User: The target is a HalOD1 output domain-containing protein from Salinigranum, possibly just one domain of it.

Target sequence: MADSDRHAVDGEPRQYSRDTTSPCSHAIVSAVATHLDCSPLDLEPLYLRVDPDALDALVDRQTGDTRTLSVSFGFAGCTVDADRHRIHVARDADTTLPDH

The starting antibody Fv: VH: QVQLPESGPRLVKPSETLSLTCSVSGESITSDGYAWTWIRQHPGKGLEWIGNIFPGGLKVYSPSLKTRLTISIDTSKNQFYLRLNSATAADTAVYYCARARVLRLARRNLNISMDVWGQGTTVTVSS VL: DIVMTQSPLSLPVTPGEPASISCRSSQSLLDKDGNNFLDWYLQKPGQSPQLLIYLASKRASGVPDRFSGSGSGTYFTLKISRVEAEDVGVYYCMQSYPHPFTFGQGTKVEIK

Modelled complex:
Amino acid sequence: MADSDRHAVDGEPRQYSRDTTSPCSHAIVSAVATHLDCSPLDLEPLYLRVDPDALDALVDRQTGDTRTLSVSFGFAGCTVDADRHRIHVARDADTTLPDH
Amino acid sequence: QVQLPESGPRLVKPSETLSLTCSVSGESITSDGYAWTWIRQHPGKGLEWIGNIFPGGLKVYSPSLKTRLTISIDTSKNQFYLRLNSATAADTAVYYCARARVLRLARRNLNISMDVWGQGTTVTVSS
Amino acid sequence: DIVMTQSPLSLPVTPGEPASISCRSSQSLLDKDGNNFLDWYLQKPGQSPQLLIYLASKRASGVPDRFSGSGSGTYFTLKISRVEAEDVGVYYCMQSYPHPFTFGQGTKVEIK
Repeated sequence: MADSDRHAVDGEPRQYSRDTTSPCSHAIVSAVATHLDCSPLDLEPLYLRVDPDALDALVDRQTGDTRTLSVSFGFAGCTVDADRHRIHVARDADTTLPDH
Repeated sequence: QVQLPESGPRLVKPSETLSLTCSVSGESITSDGYAWTWIRQHPGKGLEWIGNIFPGGLKVYSPSLKTRLTISIDTSKNQFYLRLNSATAADTAVYYCARARVLRLARRNLNISMDVWGQGTTVTVSS
Repeated sequence: DIVMTQSPLSLPVTPGEPASISCRSSQSLLDKDGNNFLDWYLQKPGQSPQLLIYLASKRASGVPDRFSGSGSGTYFTLKISRVEAEDVGVYYCMQSYPHPFTFGQGTKVEIK
């Protein structure tokens, strides 16, 4: 099974599980860096797009609920959707799945 | 005096997109300490929160509507918007926009309360 | 989602007498700093809702002092010390703890 891009399917929207011991803002930076295959230090600062303290306050105070409040915003060329448990990352230039 | 008139089509066909506009007057939509909210009230029933948008574009959606819901903001027009795709009869309601006062209680702790409401607009989804 | 349950659902009142409405949440609304994330709203006939009480006990601007809120955790009360005719309408509690904001079913207060 030979495919020129068999290991190169990237940029696909992905969902990342959160480490709930860290703030939502920190987890988002880590997830986006992983998604883009770069260091977190290569990303634009999160505070240029959203207030990280407000973000953490909105998302992280949830308790005892399996379905939680979620937030959505643009960051580092991606659309980020996050809640207490998961972070979904999709590149903005990829509003649909790649043709291949 | 802050006012939040809602506008948009009053009749929406099933499967079509419900679209509403909230026009903010009497203050800037970018005023510090506020977010902007959609709420609906089903016929003869209680209130349902739909979502908020902060002036910088941070969106907060009800989980039950998230897959069909878009809230957006245009600061140059002092307006924010609701789009709800794939409308059904269950979406028939009075729709309100509201100003949400965001009170910072501590660095990472917020209270959000809807302190100004629009007059409401009835949207009927009829098959 | 946090379920908010109000009692009673209908409350006939006589002007000049006190009234009391309760609200129970399926989960605690109290945070580690001692804040209770509970609002009360009034929807007068033919009007939009208006904020009465926030953080369980704080009156919103312009709300008369005959309205008071109390309670903590999972049980909250709105009291009207002396009901006036203008107080008729449907009262809603709402939680704003970091779950989808949810409202009680409403309590209709009306003159006997």

Where is the site?

Advisor: It covers a helical stretch around target D53 to R61, a strand from V71 to F73, and nearby loops. Binder residues carry HC or LC, for heavy or light chain, and are numbered sequentially along each; unprefixed residues are the target's. All structures and binding changes here are computed predictions, not observations. Each variant is compared with the reference, the best design so far.

User: What do HC F54I and HC G56D do together in CDR-H2?

Advisor: The variant is predicted to bind far worse. In the reference, HC F54 rests against target L58 and HC G56 grazes R49. The variant has no reliable pose, and the pairing hides which change is responsible.

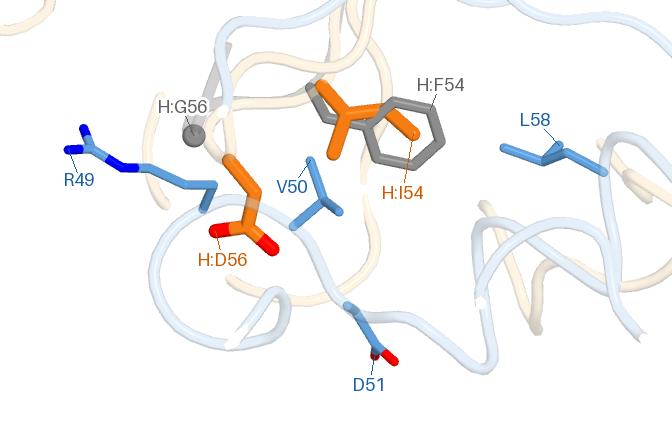
HC F54I and HC G56D overlaid on the reference pose near target R49 and L58, with old side chains gray, new ones orange and target residues blue. Throughout, dashed lines are the polar contacts of just the one model drawn; the text follows the consensus of the predictions, so the two can differ.

User: And LC P98K, in CDR-L3?

Advisor: Predicted binding is far worse. The proline lies against target R61, while the lysine variant cannot be placed confidently. Losing the rigid ring or adding positive charge beside an arginine could be the cause.

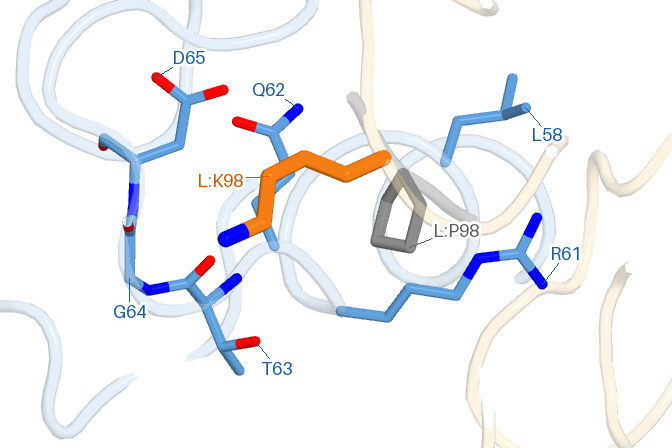
LC P98K overlaid on the reference pose, near target R61, Q62 and T63.

User: What about HC G56D alone?

Advisor: It is predicted to bind far worse. The glycine's light touch on target R49 gives way to an uncertain pose. Aspartate might seem to suit an arginine, but this spot may need glycine's small size or backbone freedom.

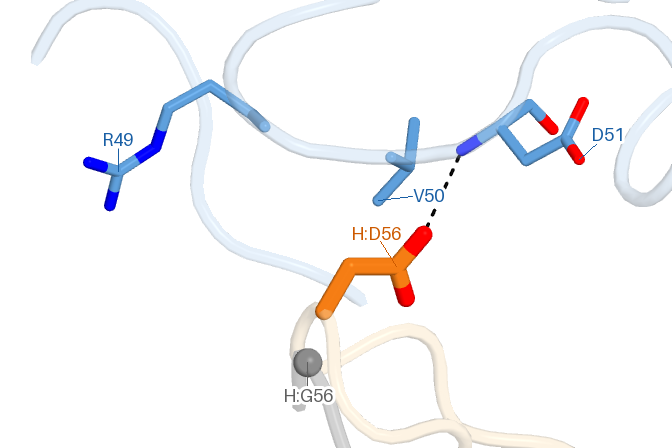
HC G56D with target R49, V50 and D51.

User: How does HC R104Y fare with LC S96D?

Advisor: Predicted binding is about the same, so the reference stays. In CDR-H3, the arginine's salt bridge to target D51 becomes a tyrosine hydrogen bond, with packing against D51, D53 and A54, which may compensate. LC 96 only brushes R61 either way.

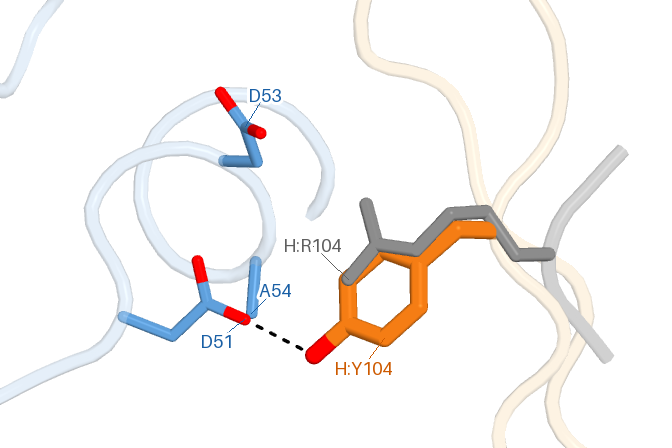
HC R104Y with target D51, D53 and A54.

User: And HC K59F with HC R104N?

Advisor: This pair is predicted to bind far worse. HC K59 normally lies against target S72 and shares a backbone hydrogen bond with it, while HC R104 pairs with D51. With no dependable new pose, neither change can be singled out.

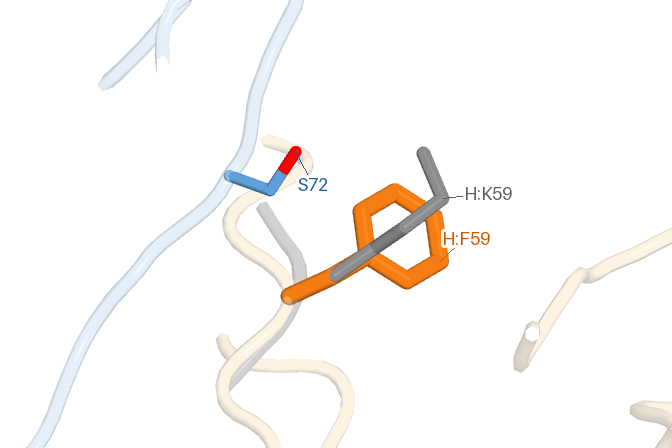
HC K59F overlaid on the reference pose beside target S72.

User: What happens with HC G57E and HC L58I?

Advisor: The variant is predicted to bind better and becomes the reference, carrying both changes forward. Isoleucine keeps the leucine's hydrophobic contacts with target V50, V71 and F73, and glutamate, like the glycine, only skims S72 and F73. HC K59 loses its packing against S72. These contacts don't explain the gain or say which change supplies it.

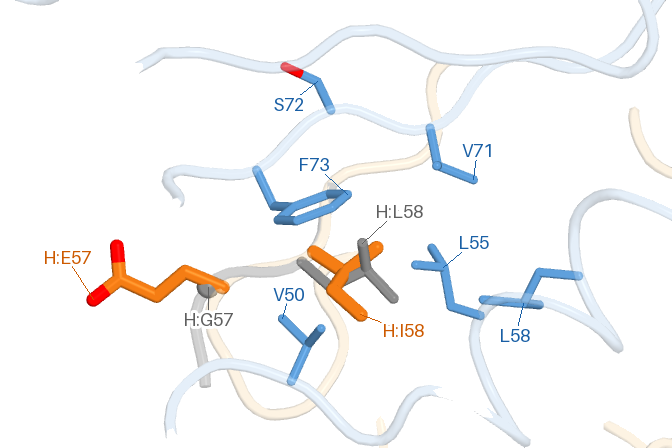
HC G57E and HC L58I near target V50, V71, S72 and F73.

User: What does LC F37I do in CDR-L1?

Advisor: It makes predicted binding far worse. The phenylalanine lies against target R61, whereas isoleucine makes no lasting contact. HC R107 also loses its packing and salt bridge with D53, and HC L110 leaves A54, so the ring may help position CDR-H3.

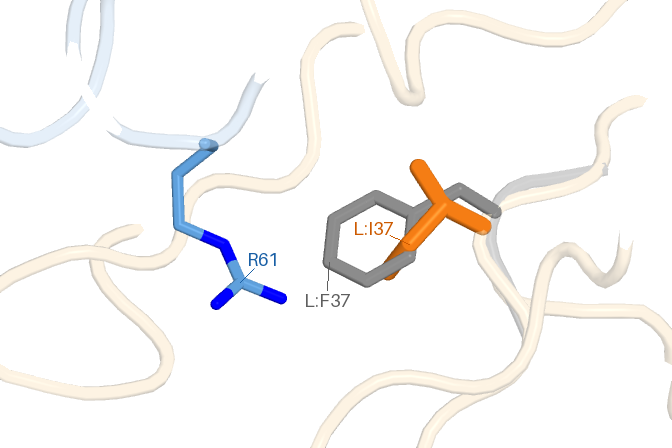
LC F37I beside target R61.

User: And HC I112M, in CDR-H3?

Advisor: The model predicts worse binding. Both side chains hardly reach target L58, but HC I58 loses contact with V71. The effect may be indirect, with branched isoleucine supporting the neighbouring loops better than flexible methionine.

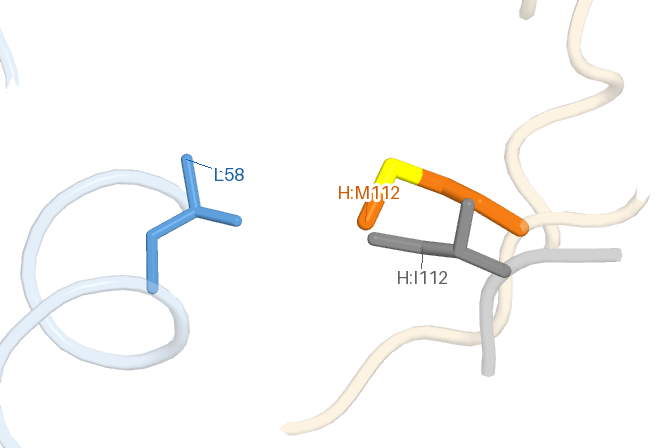
HC I112M near target L58.

User: How about HC I58T?

Advisor: That variant is predicted to bind far worse. Isoleucine nestles against target V50, V71 and F73, and threonine yields no trustworthy pose. A smaller, polar side chain probably suits this hydrophobic patch poorly.

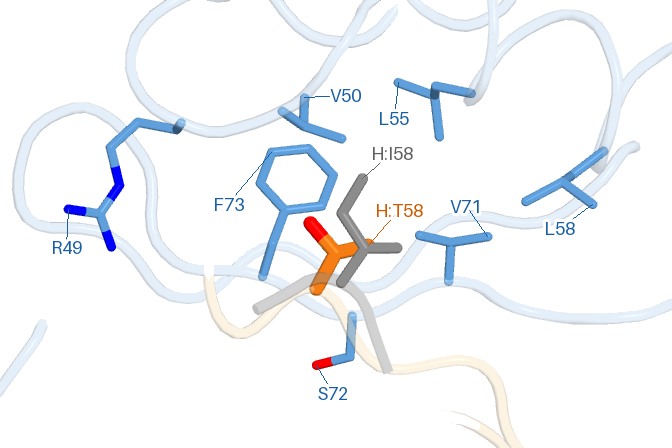
HC I58T among target V50, L55, V71 and F73.

User: What about HC G56L with HC K59E?

Advisor: Together they are predicted to bind far worse. The reference glycine sits lightly against target R49, V50 and F73, and the lysine's backbone bonds to S72. The new pose is unresolved. Crowding at HC 56 would fit the aspartate result, though the charge reversal may also matter.

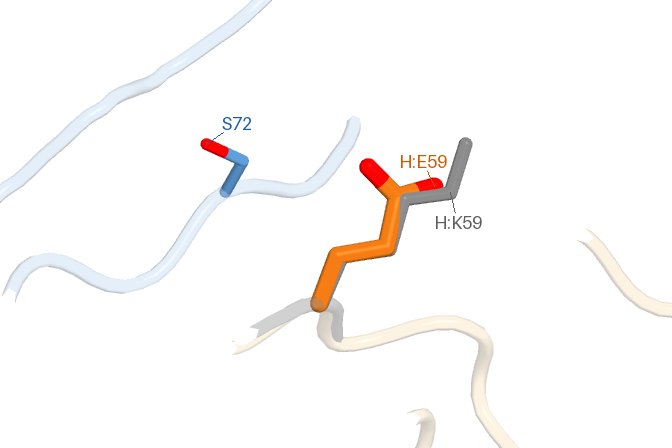
HC K59E beside target S72.

User: And HC I58N with HC Y61R?

Advisor: Far worse binding is predicted, with no convincing pose. Asparagine puts a polar group where isoleucine meets target V50, V71 and F73, echoing the threonine variant. HC Y61 only grazes S70 in the reference, but its replacement could contribute too.

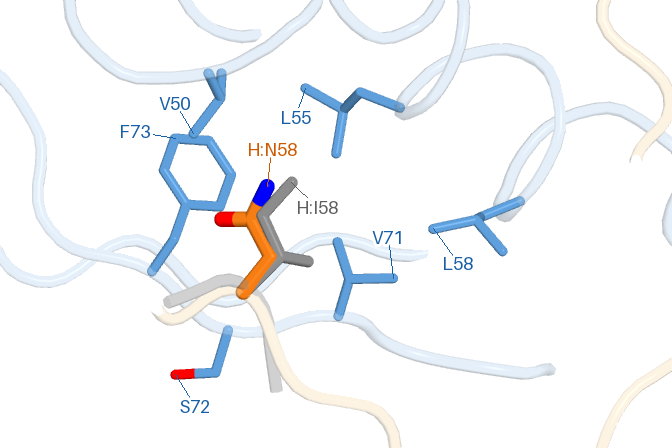
HC I58N overlaid on the reference pose, near target V50, V71 and F73.

User: How does LC P98D fare?

Advisor: It is predicted to bind far worse. The proline rests on target Q62 in this reference, and the aspartate variant has no settled placement. Since both charges do badly here, proline's hold on the loop shape is a likelier explanation than charge sign.

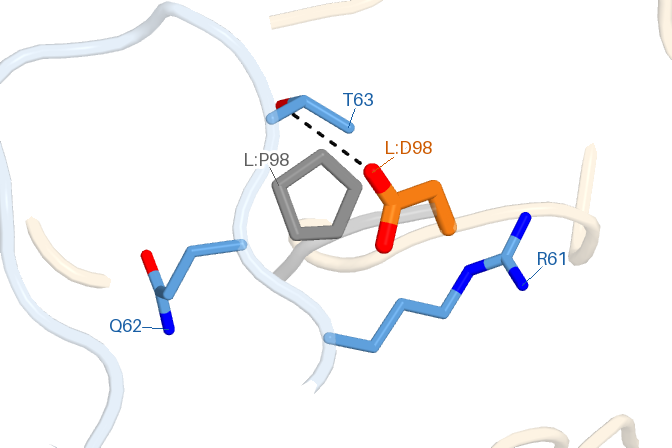
LC P98D with target R61, Q62 and T63.

User: What about its neighbour, LC H99F?

Advisor: This change is predicted to bind better, and it joins the reference. Histidine packs only against target L69, while phenylalanine reaches L58 and R61 too, plausibly because a larger, nonpolar ring fills the space between them. HC I58 gains contact with L55, LC P98 with T63, and LC Y97 forms a backbone hydrogen bond to R61. HC R108 loses its salt bridge to D53.

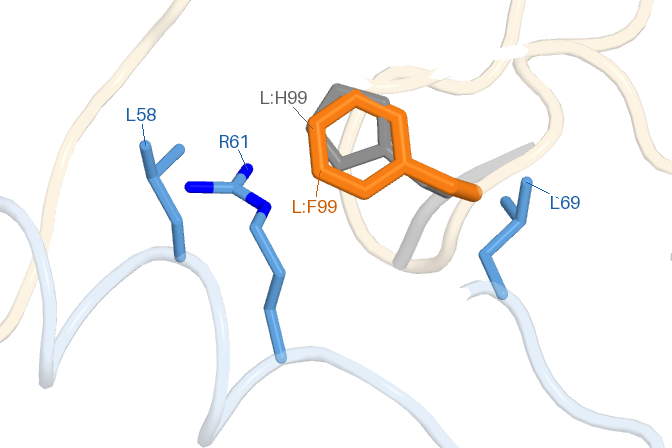
LC H99F among target L58, R61 and L69.

User: And HC V60L, in CDR-H2?

Advisor: Predicted binding becomes far worse. Valine lightly touches target L69, S70 and V71, whereas leucine presses on L69, and HC P63 picks up R67. However, LC Y97 loses its bond to R61 and LC P98 leaves T63, suggesting that the extra bulk shifts CDR-L3 against the target.

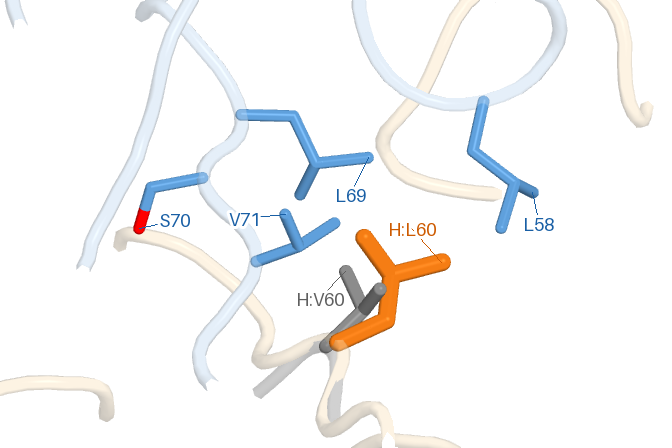
HC V60L near target L69, S70 and V71.

User: What does HC S31K do in CDR-H1?

Advisor: It leaves predicted binding essentially unchanged and is not kept. Neither residue makes a stable target contact. HC R108 regains its salt bridge to D53, without evident benefit.

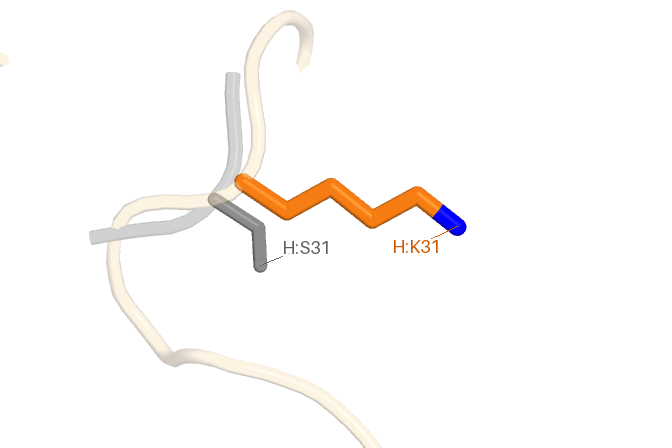
HC S31K, with no target residue close enough to draw.

User: What about HC F54I on its own?

Advisor: It is predicted to bind worse. Isoleucine still meets target L58, and contacts appear between HC R108 and D53 and between LC F37 and R61. But HC I58 loses F73, LC P98 loses T63 and LC F99 loses R61, so the ring may help seat the surrounding interface.

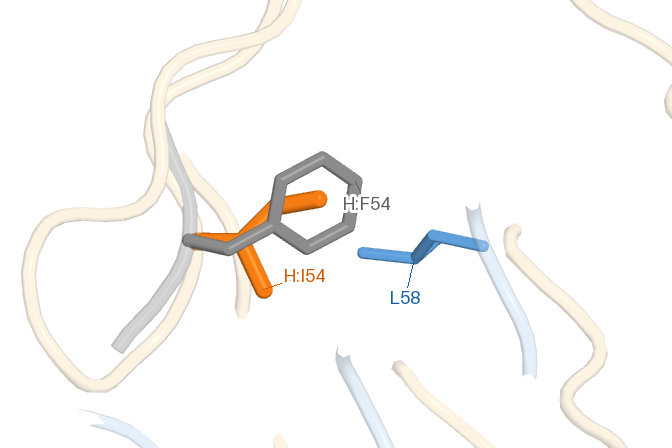
HC F54I beside target L58.

User: And LC F99V?

Advisor: The prediction is worse binding. Phenylalanine spans target L58, R61 and L69, while valine merely brushes Q62. Valine is hydrophobic but apparently too short.

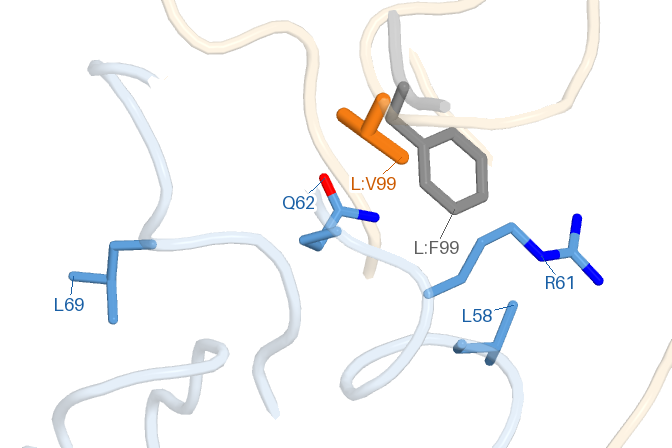
LC F99V with target L58, R61, Q62 and L69.

User: How does HC F54Y fare?

Advisor: Tyrosine is predicted to bind worse. Both rings lie against target L58, so the contacts don't explain the difference. The added hydroxyl may be awkward in these nonpolar surroundings.

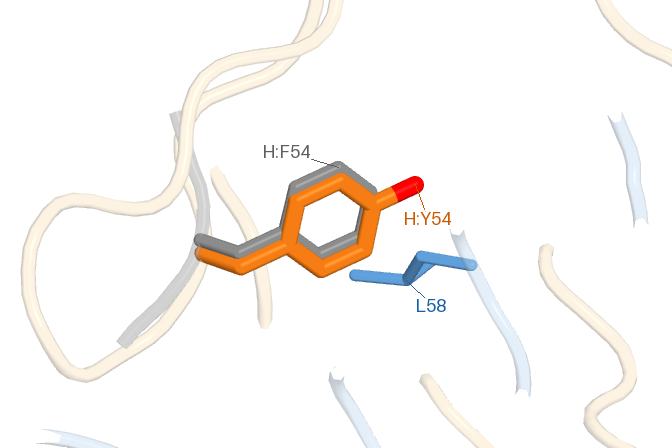
HC F54Y beside target L58.

User: Which design is best overall?

Advisor: The one carrying HC G57E, HC L58I and LC H99F. It is predicted to bind far better than the start, with moderate confidence in its modelled interface.

Its sequences: VH: QVQLPESGPRLVKPSETLSLTCSVSGESITSDGYAWTWIRQHPGKGLEWIGNIFPGEIKVYSPSLKTRLTISIDTSKNQFYLRLNSATAADTAVYYCARARVLRLARRNLNISMDVWGQGTTVTVSS VL: DIVMTQSPLSLPVTPGEPASISCRSSQSLLDKDGNNFLDWYLQKPGQSPQLLIYLASKRASGVPDRFSGSGSGTYFTLKISRVEAEDVGVYYCMQSYPFPFTFGQGTKVEIK

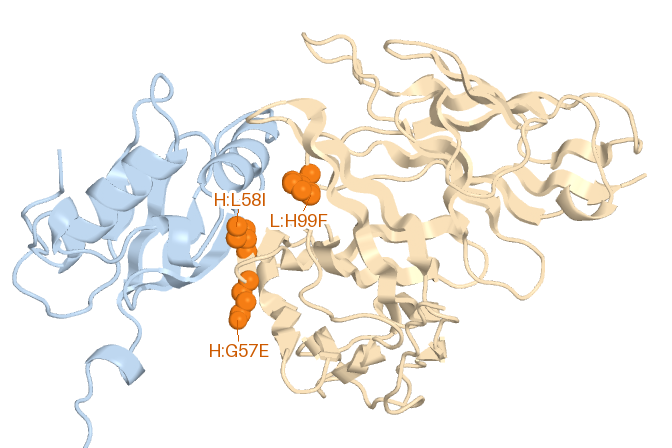
The whole final complex, with the target pale blue, the binder pale orange and side chains that differ from the start as orange spheres.

User: What does this target want from a binder?

Advisor: The predictions favor a closely fitted hydrophobic core: isoleucine at HC 58 against target V50, L55 and F73, phenylalanine at HC 54 against L58, and phenylalanine at LC 99 across L58, R61 and L69.

Around that core, HC R104, HC R107 and HC R108 pair with target D51, D53 and D56, although tyrosine at HC 104 looks tolerable alongside LC S96D. The HC K59 backbone bonds to S72, while those of HC L110, LC S96 and LC Y97 bond to R61.

The predictions also favor keeping HC G56, HC I112, LC F37 and LC P98, probably for shape and support. They argue against polar side chains at HC 58, charges at LC 98, extra bulk at HC 60, and replacing the core phenylalanines with smaller residues or, at HC 54, even with tyrosine.